Antibody substitutions against assimilatory nitrite reductase [NAD(P)H] small subunit

Target sequence: MAGWEAVCRVGEIPEGEGRTFRIRGLEVAVFNDGGRFSAILDRCPHAGGSLGSGWVEDGTAVCPLHYWRFRLDDGRCVAGGGGGVPGFDCEVRDGRVWLST

Starting antibody Fv, numbered sequentially along each chain: VH: QVQLQQSGPELVRPGVSVKISCKGSGHTAPVDLMHWVRQSHVKSLEWIGVIHLNTGETNYNQRFKGKATMTVDKSSSTAYLELARLTSEDSAIYYCSRFTVPGGRISRYWGQGTTLTVSS VL: DIMLTQSPLSLPVSLGDQASISCRSSQGLLYSEGYNSLEWYLQKPGQSPKLLIYKASNRASGVPDRFSGSGSGTDFILKISRVEAEDLGVYYCFQGFPDQFTFGGGTKLEIK

Folding the sequences together gives this model.
């Protein structure tokens, strides 16, 4: 897959959790939401907190320090000061999670 | 089985500092947060702040900035709350509360509380 | 500042009664996003608080099904269908709005 990079195995991200990966100079948070994997930029625009260190609720990534919430499907801020974070294409293939930058 | 063990009661004079400890289990989950809360007769429950046990990053209630400092020692699995320039208004029971999300399910445990009495 | 107002402050009951406890938030932004961060806690005498309900209506592990939470927006209710002696104590609501974490003032459930 040209322009794609495998970041982990599926089982390395438990249900409802996220992990942060560094890819081409970006920190990208990948979340497991009911077996569906989504990727957004890791740093919360509010105070620079790591979204990948938070959890998933109701299709959103939750910042663990301030409870700002970002929709996993498009990165929109749905609880907090507005705005959003960029999303990334994310696929599961051959038991691995792939990111497109 | 005990999940959070807090340090014992403190009786202190106004103007000093105190450091309360909260020791958890030895393992660390990726989402692992320690909240600090106090309870007084007059004000009931007040949220002090949260520290991420893996990153050391913090968020404080604005009313406790300058009063409270949260730290963590990963080697001992112990979180700390330091309270400065104590007054009688700081007399309360101080709780630590651990928040994790194993398998997407919220798990929250509380310490037994640490009674702080500040008397002149 | 977001305030949580509980009512009643004291709720005298007989064992076996139904009980309802109200929590009102001064700010209603949560419901417009379909998002509820409201929690309910019970503090029994001499004990630390224990989580009963999270996300307004989800029972925590080990919580009996006689406890139910409902509501959205600004108005939330905890119901106990048949009060038992072990349910006596002080009930608190808690709201984790972005950047603002607050408790309600408490409702004491006690015997008449």
């Amino acid at each position: 897959m040209a322009g794609w990079e495998a970041v982990c195995r599926v089982g390395e991200i438990p249900e409802g959790e996220g992990r942060t990966f560094r890819i081409r100079g970006l920190e990208v948070a990948v979340f497991n939401d009911g077996g569906r994997f989504s990727a957004i930029l890791d740093r919360c625009p509010h105070a620079g907190g790591s979204l990948g260190s938070g959890w998933v609720e109701d299709g959103t990534a939750v910042c663990p320090l301030h409870y700002w919430r970002f929709r996993l499907d498009d990165g929109r801020c749905v609880a907090g000061g507005g705005g959003g974070v960029p999303g990334f294409d994310c696929e599961v293939r051959d038991g691995r999670v792939w990111l497109s930058t | 089985q005990v999940q959070l063990q807090q340090s014992g009661p403190e009786l202190v004079r106004p103007g000093v500092s105190v450091k309360i400890s909260c020791k958890g289990s030895g393992h660390t989950a990726p989402v692992d947060l320690m909240h600090w809360v106090r309870q007084s007769h007059v004000k009931s429950l007040e949220w002090i702040g949260v520290i991420h046990l893996n990153t050391g990053e913090t968020n404080y209630n604005q009313r406790f900035k300058g009063k409270a400092t949260m730290t963590v020692d990963k080697s001992s699995s112990t979180a700390y709350l330091e309270l400065a320039r104590l007054t009688s208004e700081d007399s309360a029971i101080y709780y630590c509360s651990r928040f994790t999300v194993p398998g997407g399910r919220i798990s929250r445990y509380w310490g037994q509380g640490t009674t702080l009495t500040v008397s002149s | 500042d977001i305030m949580l107002t509980q009512s009643p402050l004291s709720l005298p009951v007989s064992l076996g009664d139904q009980a309802s406890i109200s929590c009102r938030s001064s700010q209603g932004l949560l419901y417009s996003e379909g998002y509820n961060s409201l929690e309910w806690y019970l503090q029994k005498p001499g004990q630390s608080p224990k989580l009963l309900i999270y996300k307004a209506s989800n029972r925590a592990s080990g919580v009996p099904d006689r406890f139910s939470g409902s509501g959205s927006g600004t108005d939330f209710i905890l119901k106990i269908s048949r009060v038992e002696a072990e349910d006596l104590g002080v009930y608190y609501c808690f709201q984790g709005f972005p950047d603002q974490f607050t408790f309600g003032g408490g409702t004491k459930l006690e015997i008449k």

All structures and binding effects here are computed estimates that would need confirming by experiment.

1. What happens to binding if we make light-chain P98A? Prediction: it stays roughly unchanged, so the starting design remains the reference. In CDR-L3, the proline rests against target Y67, W68 and G80, whereas alanine only grazes target H66. Light-chain Y31 picks up a contact with target R69, which may offset the loss.

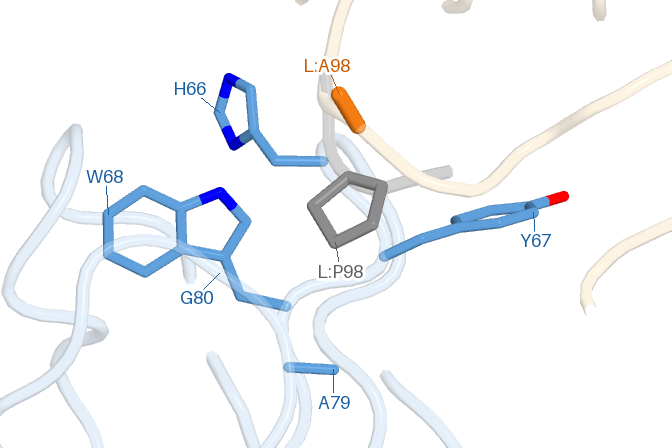
Light-chain P98A near target Y67, W68 and G80, with the old side chain gray, the new one orange and target residues blue. Each close-up shows one of several predicted models, with close polar atoms joined by dashes; only those that persist from model to model count as bonds in the text.

2. Is light-chain P98E + D99E expected to enhance or reduce affinity? Prediction: it reduces affinity, and the candidate is dropped. In the reference, D99 touches target H46 and hydrogen-bonds to W68 and, backbone to backbone, H66. The candidate cannot be placed reliably, so its contacts are unknown. Adjacent long, acidic side chains may suit this largely aromatic patch poorly.

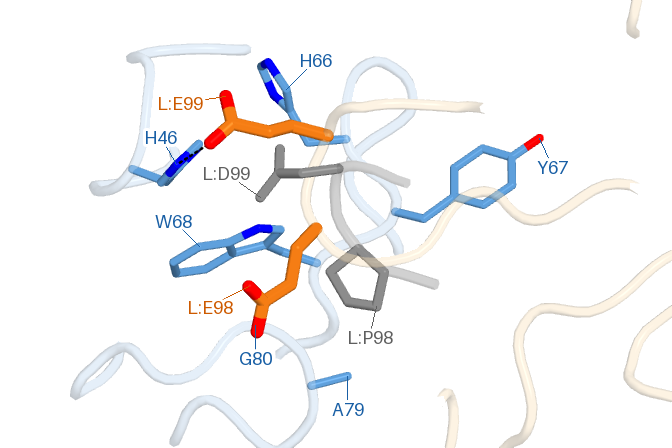
Light-chain P98E + D99E near target H46, H66, Y67 and W68.

3. Is the interaction likely to be reinforced by heavy-chain P30H + light-chain S37D? Prediction: yes, greatly, and this candidate becomes the reference. In CDR-H1, histidine keeps proline's contact with target R19 and adds hydrogen bonds to the backbone of G18 and G52, which proline cannot donate. In CDR-L1, serine has no lasting contact, while aspartate meets target Y67 and forms a salt bridge with R69. Either substitution, or both, could account for the gain.

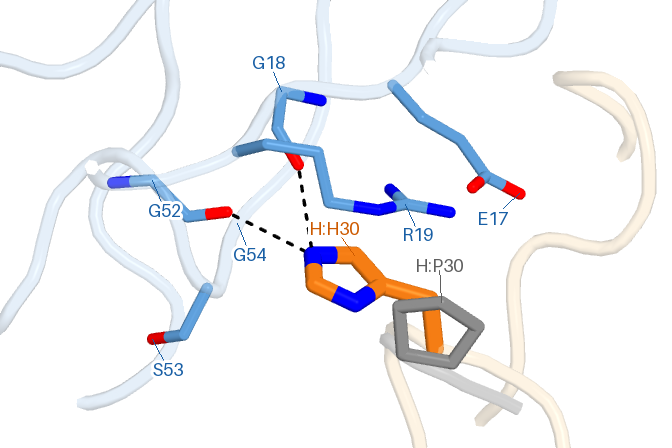
Heavy-chain P30H beside target G18, R19 and G52.

4. How does light-chain S32I + Y35K fare against the reference? Prediction: about equally, and neither is kept. In CDR-L1, isoleucine settles against target V78, which serine only brushes. Lysine makes a salt bridge with target D58 but gives up tyrosine's hydrogen bond to that residue's backbone and its contacts with T60 and R69. Other contacts shift too, including loss of the salt bridge from light-chain E33 to target R71, so gains and losses plausibly cancel.

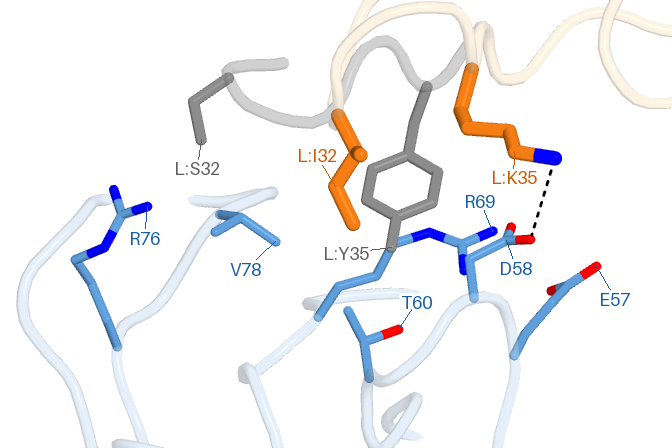
Light-chain S32I + Y35K near target D58, T60, R69 and V78.

5. Consider heavy-chain L33F + light-chain Y31F. Does it raise, lower or preserve binding? Prediction: it lowers binding sharply, and the reference stands. Heavy-chain L33 in CDR-H1 lies against target P64, and light-chain Y31 in CDR-L1 against target A79. No dependable pose emerges for the candidate. A bulky ring may crowd P64, or the tyrosine hydroxyl may matter, but there are no new contacts to judge by.

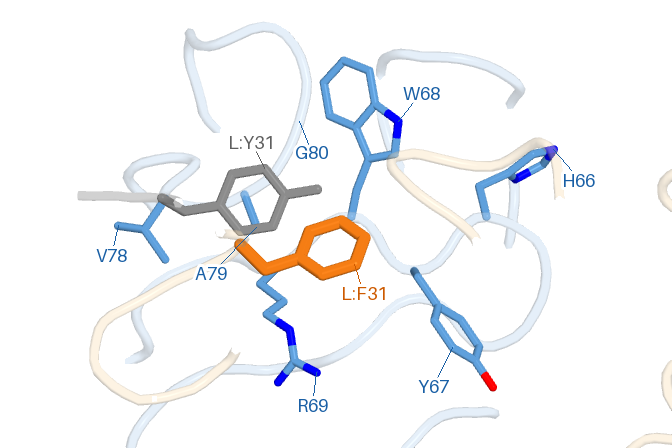
Light-chain Y31F, laid onto the earlier design's pose, near target V78, A79 and G80.

6. What happens to binding with heavy-chain N59K + light-chain E33Y? Prediction: it gets weaker, so both are discarded. In CDR-H2, lysine still touches target H66 but lacks asparagine's hydrogen bond to the L65 backbone. In CDR-L1, tyrosine spreads over target R69, V78 and A79, sacrificing glutamate's salt bridge with R71. Light-chain D99 also loses a hydrogen bond to target H46. The added surface apparently does not repay the lost polar pairings.

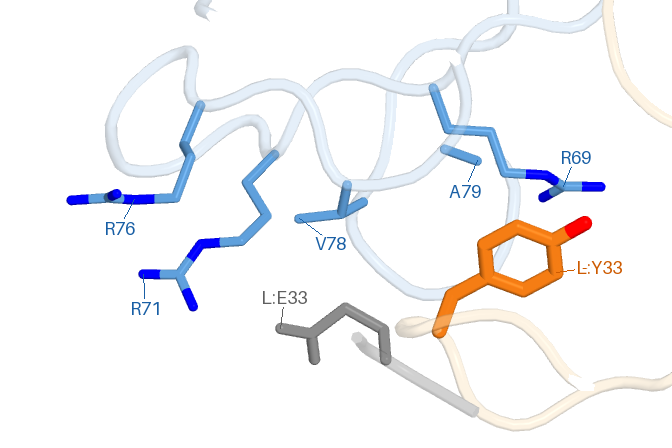
Light-chain E33Y near target R69, R71, V78 and A79.

7. Should heavy-chain G104A + light-chain Y31L enhance or reduce affinity? Prediction: affinity is reduced, and the reference stays. Glycine in CDR-H3 just skims target E15, and alanine makes no lasting contact. Leucine keeps tyrosine's contact with target A79 and adds R69. These contacts do not explain the decline, though the loops may depend on glycine's flexibility or tyrosine's shape.

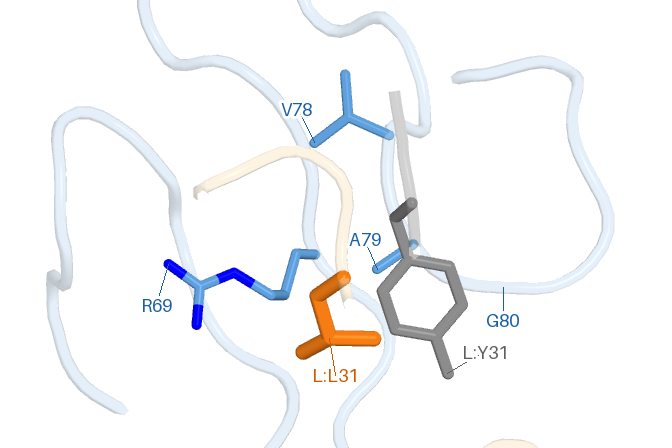
Light-chain Y31L near target R69 and A79.

8. Is heavy-chain I106R likely to reinforce the interaction? Prediction: yes, and it joins the reference. This CDR-H3 isoleucine scarcely reaches target E57, whereas the long, positive arginine forms a salt bridge with it. Arginine also comes close to the like charge of target R69, but the attraction appears to outweigh the repulsion. As the only substitution, it can take the credit.

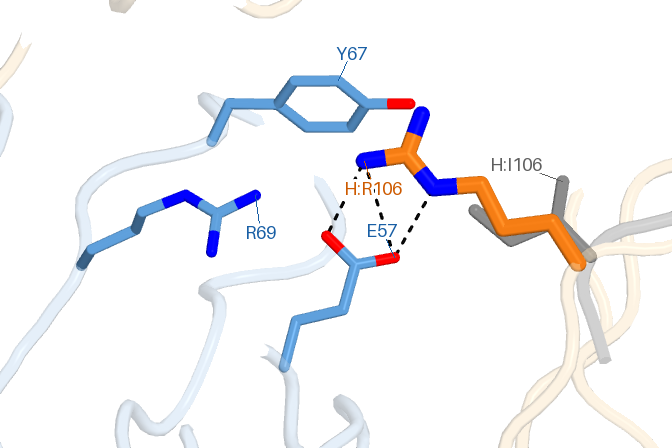
Heavy-chain I106R near target E57 and R69.

9. How does heavy-chain F99P compare with the reference? Prediction: it fares much worse and is dropped. Phenylalanine in CDR-H3 lies against target W55, while proline holds no steady contact. The salt bridge from light-chain D37 to target R69 also disappears. Removing the aromatic partner of W55 probably costs packing, and proline's constrained backbone may distort the loop as well.

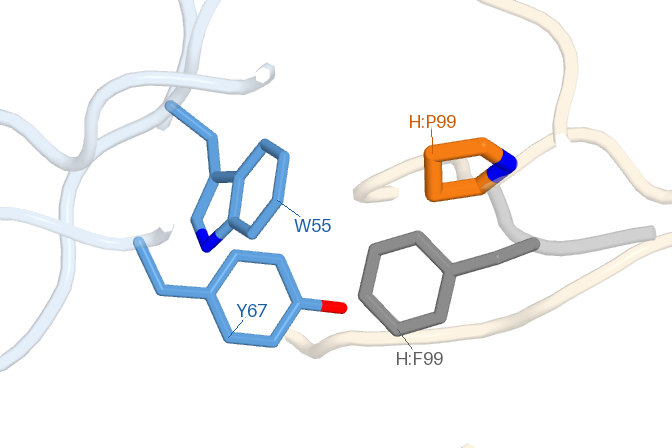
Heavy-chain F99P near target W55 and Y67.

10. Does light-chain L29N + F97L raise, lower or preserve binding? Prediction: it raises binding, and both enter the reference. Position 29 in CDR-L1 has no steady target contact either way. In CDR-L3, leucine nestles against target W68, A79 and G80, which phenylalanine does not engage. Light-chain L30 and S32 gain backbone hydrogen bonds with target G80 and V78, and heavy-chain N59 bonds to target H66, although some contacts with D58, Y67 and W68 lapse. The smaller leucine may let the light chain seat better, but L29N could contribute by reshaping its loop.

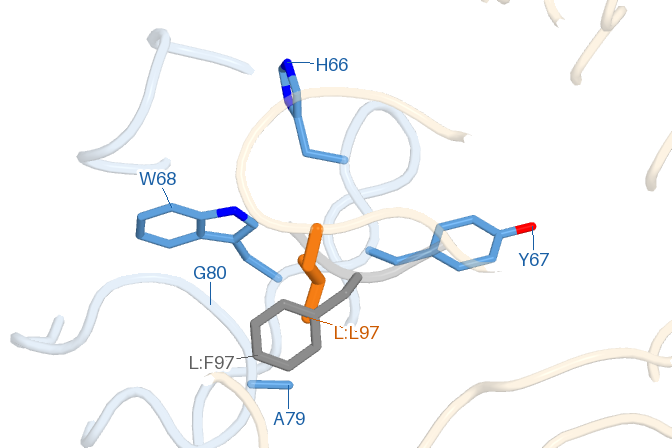
Light-chain F97L near target W68, A79 and G80, with the old binder laid onto the new pose.

11. What happens to binding if we choose light-chain S32N + F101Y? Prediction: very little, so the reference is retained. Asparagine loses serine's backbone hydrogen bond with target V78 and only brushes V78 and A79. In CDR-L3, tyrosine keeps phenylalanine's contact with target Y67 but not H66. Light-chain Y31 takes over the backbone bond to target G80 from L30 and also bonds to target R76, a rearrangement that seems to compensate.

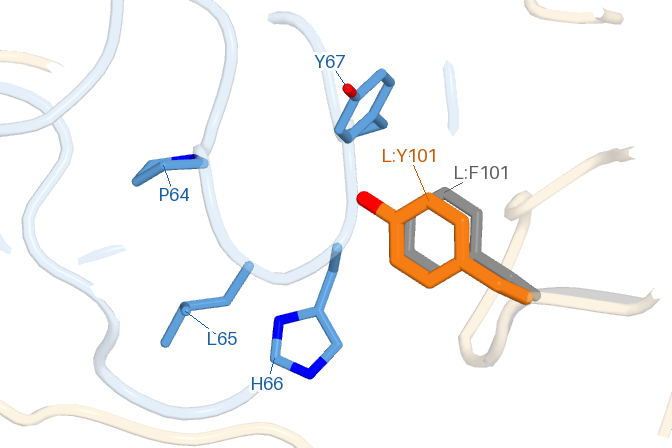
Light-chain F101Y near target H66 and Y67.

12. Is heavy-chain G104K + light-chain D37T expected to be affinity-enhancing or affinity-reducing? Prediction: reducing, and neither is kept. Lysine gains a salt bridge with target E15, out of glycine's reach. Threonine, however, gives up aspartate's salt bridge with target R69 and merely grazes Y67 and R69. Hydrogen bonds to target H66 and G80 go too. The R69 pairing may be worth more than the new one, even though aspartate sits near the like charge of target E57.

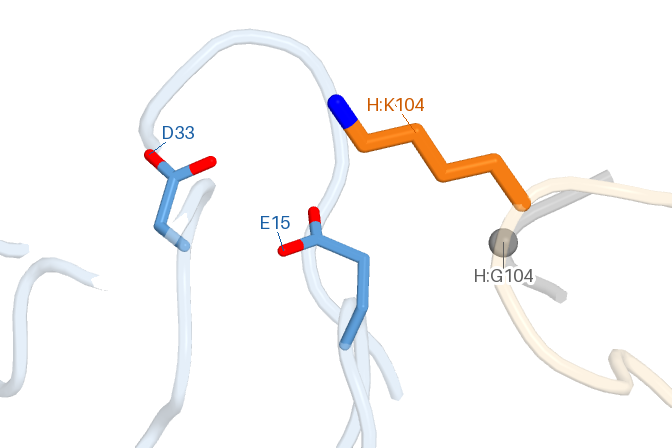
Heavy-chain G104K near target E15 and D33.

13. Is the interaction likely to be reinforced by heavy-chain G104N + light-chain Y35F? Prediction: no, it is left much as it is, and the reference stays. Asparagine adds a hydrogen bond to target E15. Phenylalanine keeps tyrosine's contacts with target T60 and V78 and extends to D58 and R69, while light-chain E33 gains salt bridges with target R71 and R76. The tyrosine hydroxyl seems dispensable, but the contacts do not explain why the additions bring no benefit.

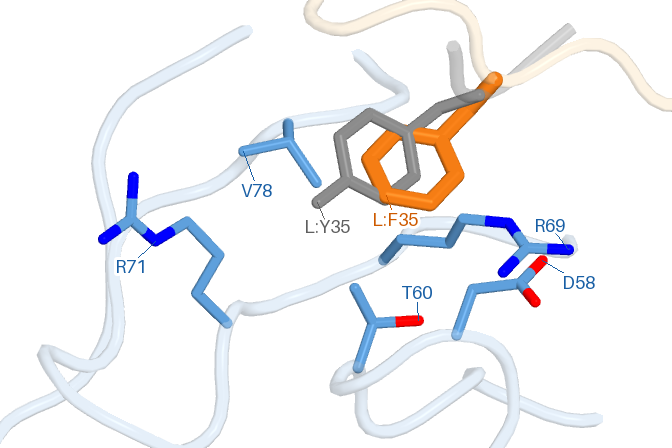
Light-chain Y35F near target D58, T60, R69 and V78.

14. How does light-chain E39S + G96P fare against the reference? Prediction: about the same, and it is not carried forward. At the end of CDR-L1, serine loses glutamate's faint contact with target Y67. In CDR-L3, proline leans on Y67, where glycine only skims target H66. Heavy-chain N59 loses its hydrogen bond to H66, so the exchange looks roughly even.

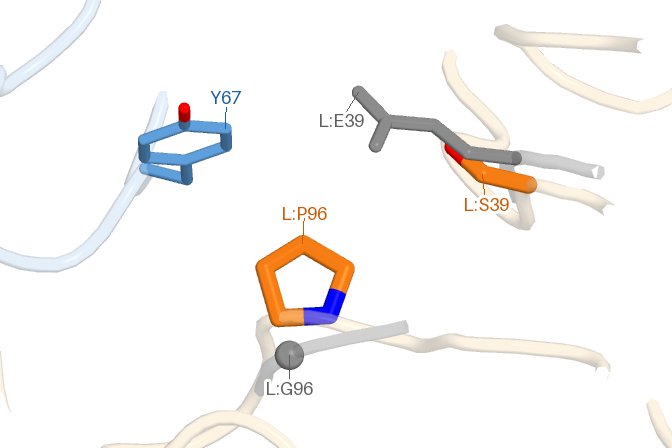
Light-chain E39S + G96P near target Y67.

15. Consider heavy-chain L33E + G103I. Is binding raised, lowered or preserved? Prediction: it is lowered greatly, and both are discarded. Glutamate keeps leucine's contact with target P64 and adds a hydrogen bond to Y67. In CDR-H3, isoleucine brushes target E15, where glycine has no steady contact. The contacts alone do not account for the drop. Burying a charge beside the nonpolar P64 could be costly, as could stiffening the loop at position 103.

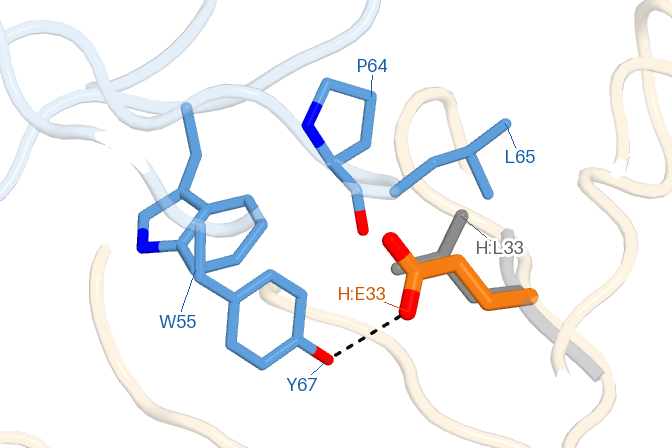
Heavy-chain L33E near target P64 and Y67.

16. What happens to binding with heavy-chain V50F + light-chain D99E? Prediction: it becomes much weaker, so the reference stands. In CDR-H2, valine touches target L65, and phenylalanine extends to P64 and Y67. Glutamate retains aspartate's hydrogen bond to target H46 and also contacts H66. Meanwhile heavy-chain L33 leaves target P64, heavy-chain H52 stops pressing against target S53, and heavy-chain E57 loses its salt bridge with target R43. The larger ring may push its neighbours away, though D99E, also present in candidate 2, could share responsibility.

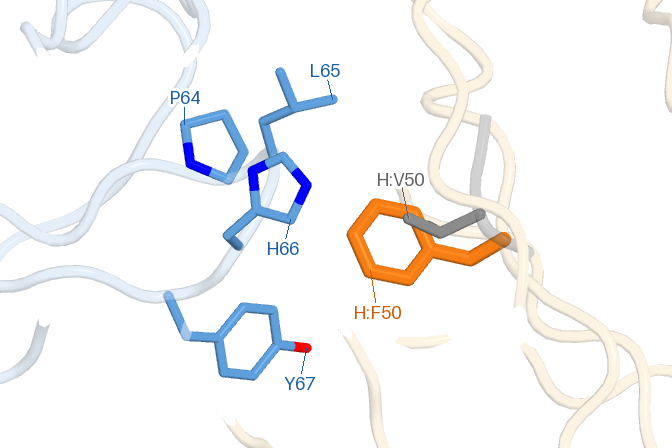
Heavy-chain V50F near target P64, L65 and Y67.

17. Should heavy-chain R106T + light-chain L30Q enhance or reduce affinity? Prediction: affinity is reduced, and neither is kept. The short, neutral threonine loses arginine's salt bridge with target E57, consistent with the value of that pairing in candidate 8. In CDR-L1, glutamine lacks leucine's backbone hydrogen bond with target G80, and light-chain L97 slips away from target W68 and A79. Both chains probably contribute to the loss.

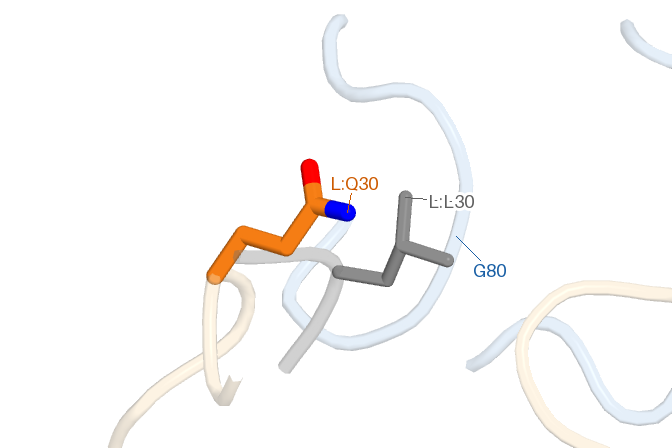
Light-chain L30Q near target G80.

18. Is heavy-chain H30P + light-chain S32G likely to reinforce the interaction? Prediction: no, it is undermined, and the reference stays. Restoring proline keeps contact with target E17 and R19 but removes histidine's hydrogen bonds to R19 and the backbone of G18 and G52. Glycine loses serine's backbone bond with target V78. Since candidate 11 loses that same bond without an overall penalty, histidine looks the likelier explanation, although glycine could also loosen CDR-L1.

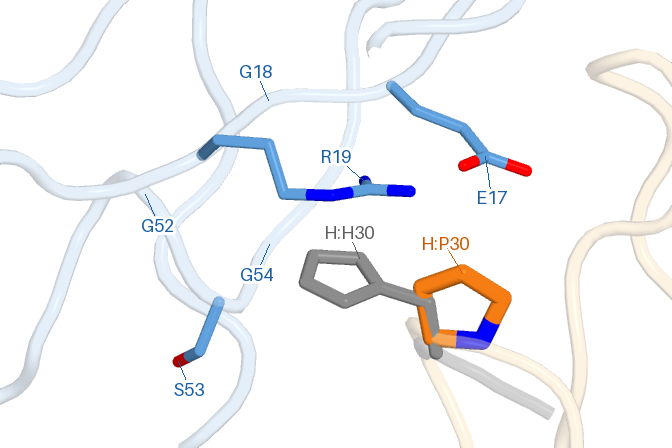
Heavy-chain H30P near target E17, G18, R19 and G52.

The best design overall is candidate 10, which carries heavy-chain P30H + I106R and light-chain L29N + S37D + F97L. It has a confidently modelled interface and is predicted to bind far better than the starting antibody.

Final sequence: VH: QVQLQQSGPELVRPGVSVKISCKGSGHTAHVDLMHWVRQSHVKSLEWIGVIHLNTGETNYNQRFKGKATMTVDKSSSTAYLELARLTSEDSAIYYCSRFTVPGGRRSRYWGQGTTLTVSS VL: DIMLTQSPLSLPVSLGDQASISCRSSQGNLYSEGYNDLEWYLQKPGQSPKLLIYKASNRASGVPDRFSGSGSGTDFILKISRVEAEDLGVYYCFQGLPDQFTFGGGTKLEIK

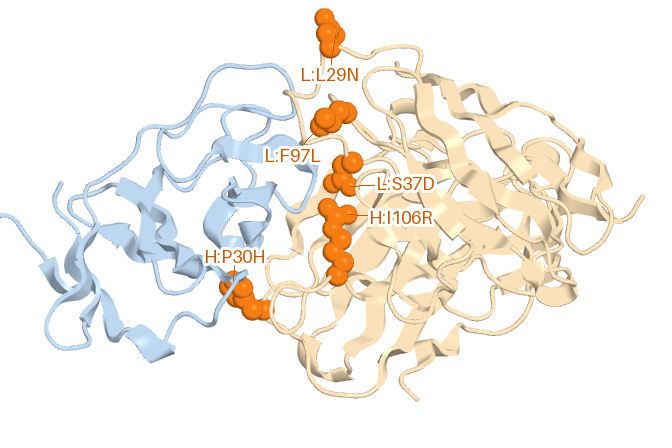
The whole final complex, with the target pale blue, the binder pale orange and side chains that differ from the start as orange spheres.

On the heavy chain, the predictions favor arginine at 106 to pair with target E57 and phenylalanine at 99 against target W55, each supported by a single substitution. They also favor histidine at 30, hydrogen-bonding around target G18, R19 and G52. Target P64 and L65 seem to suit modest nonpolar side chains, heavy-chain L33 and V50. These are flanked by polar contacts from heavy-chain H52, E57 and N59 to target S53, R43 and the L65–H66 segment, respectively.

On the light chain, the predictions favor aspartate at 37 facing target R69, leucine at 97 against target W68, A79 and G80, and a CDR-L1 backbone able to hydrogen-bond with the target's V78–G80 loop. Light-chain K55 pairs with target E57 and D58, and light-chain D99 bonds to target H46. Light-chain positions 35, 39, 96 and 101 appear more tolerant.

The predictions argue against proline at heavy-chain 99 and against giving up the salt bridges to target E57 and R69. With less certainty, since these substitutions come in pairs, they disfavor bulk or charge at heavy-chain 33, a large ring at heavy-chain 50, glutamate at light-chain 99 and replacing light-chain Y31. Reaching for target E15 brings no predicted gain in any candidate, and extra contacts seem to help only when the existing fit survives.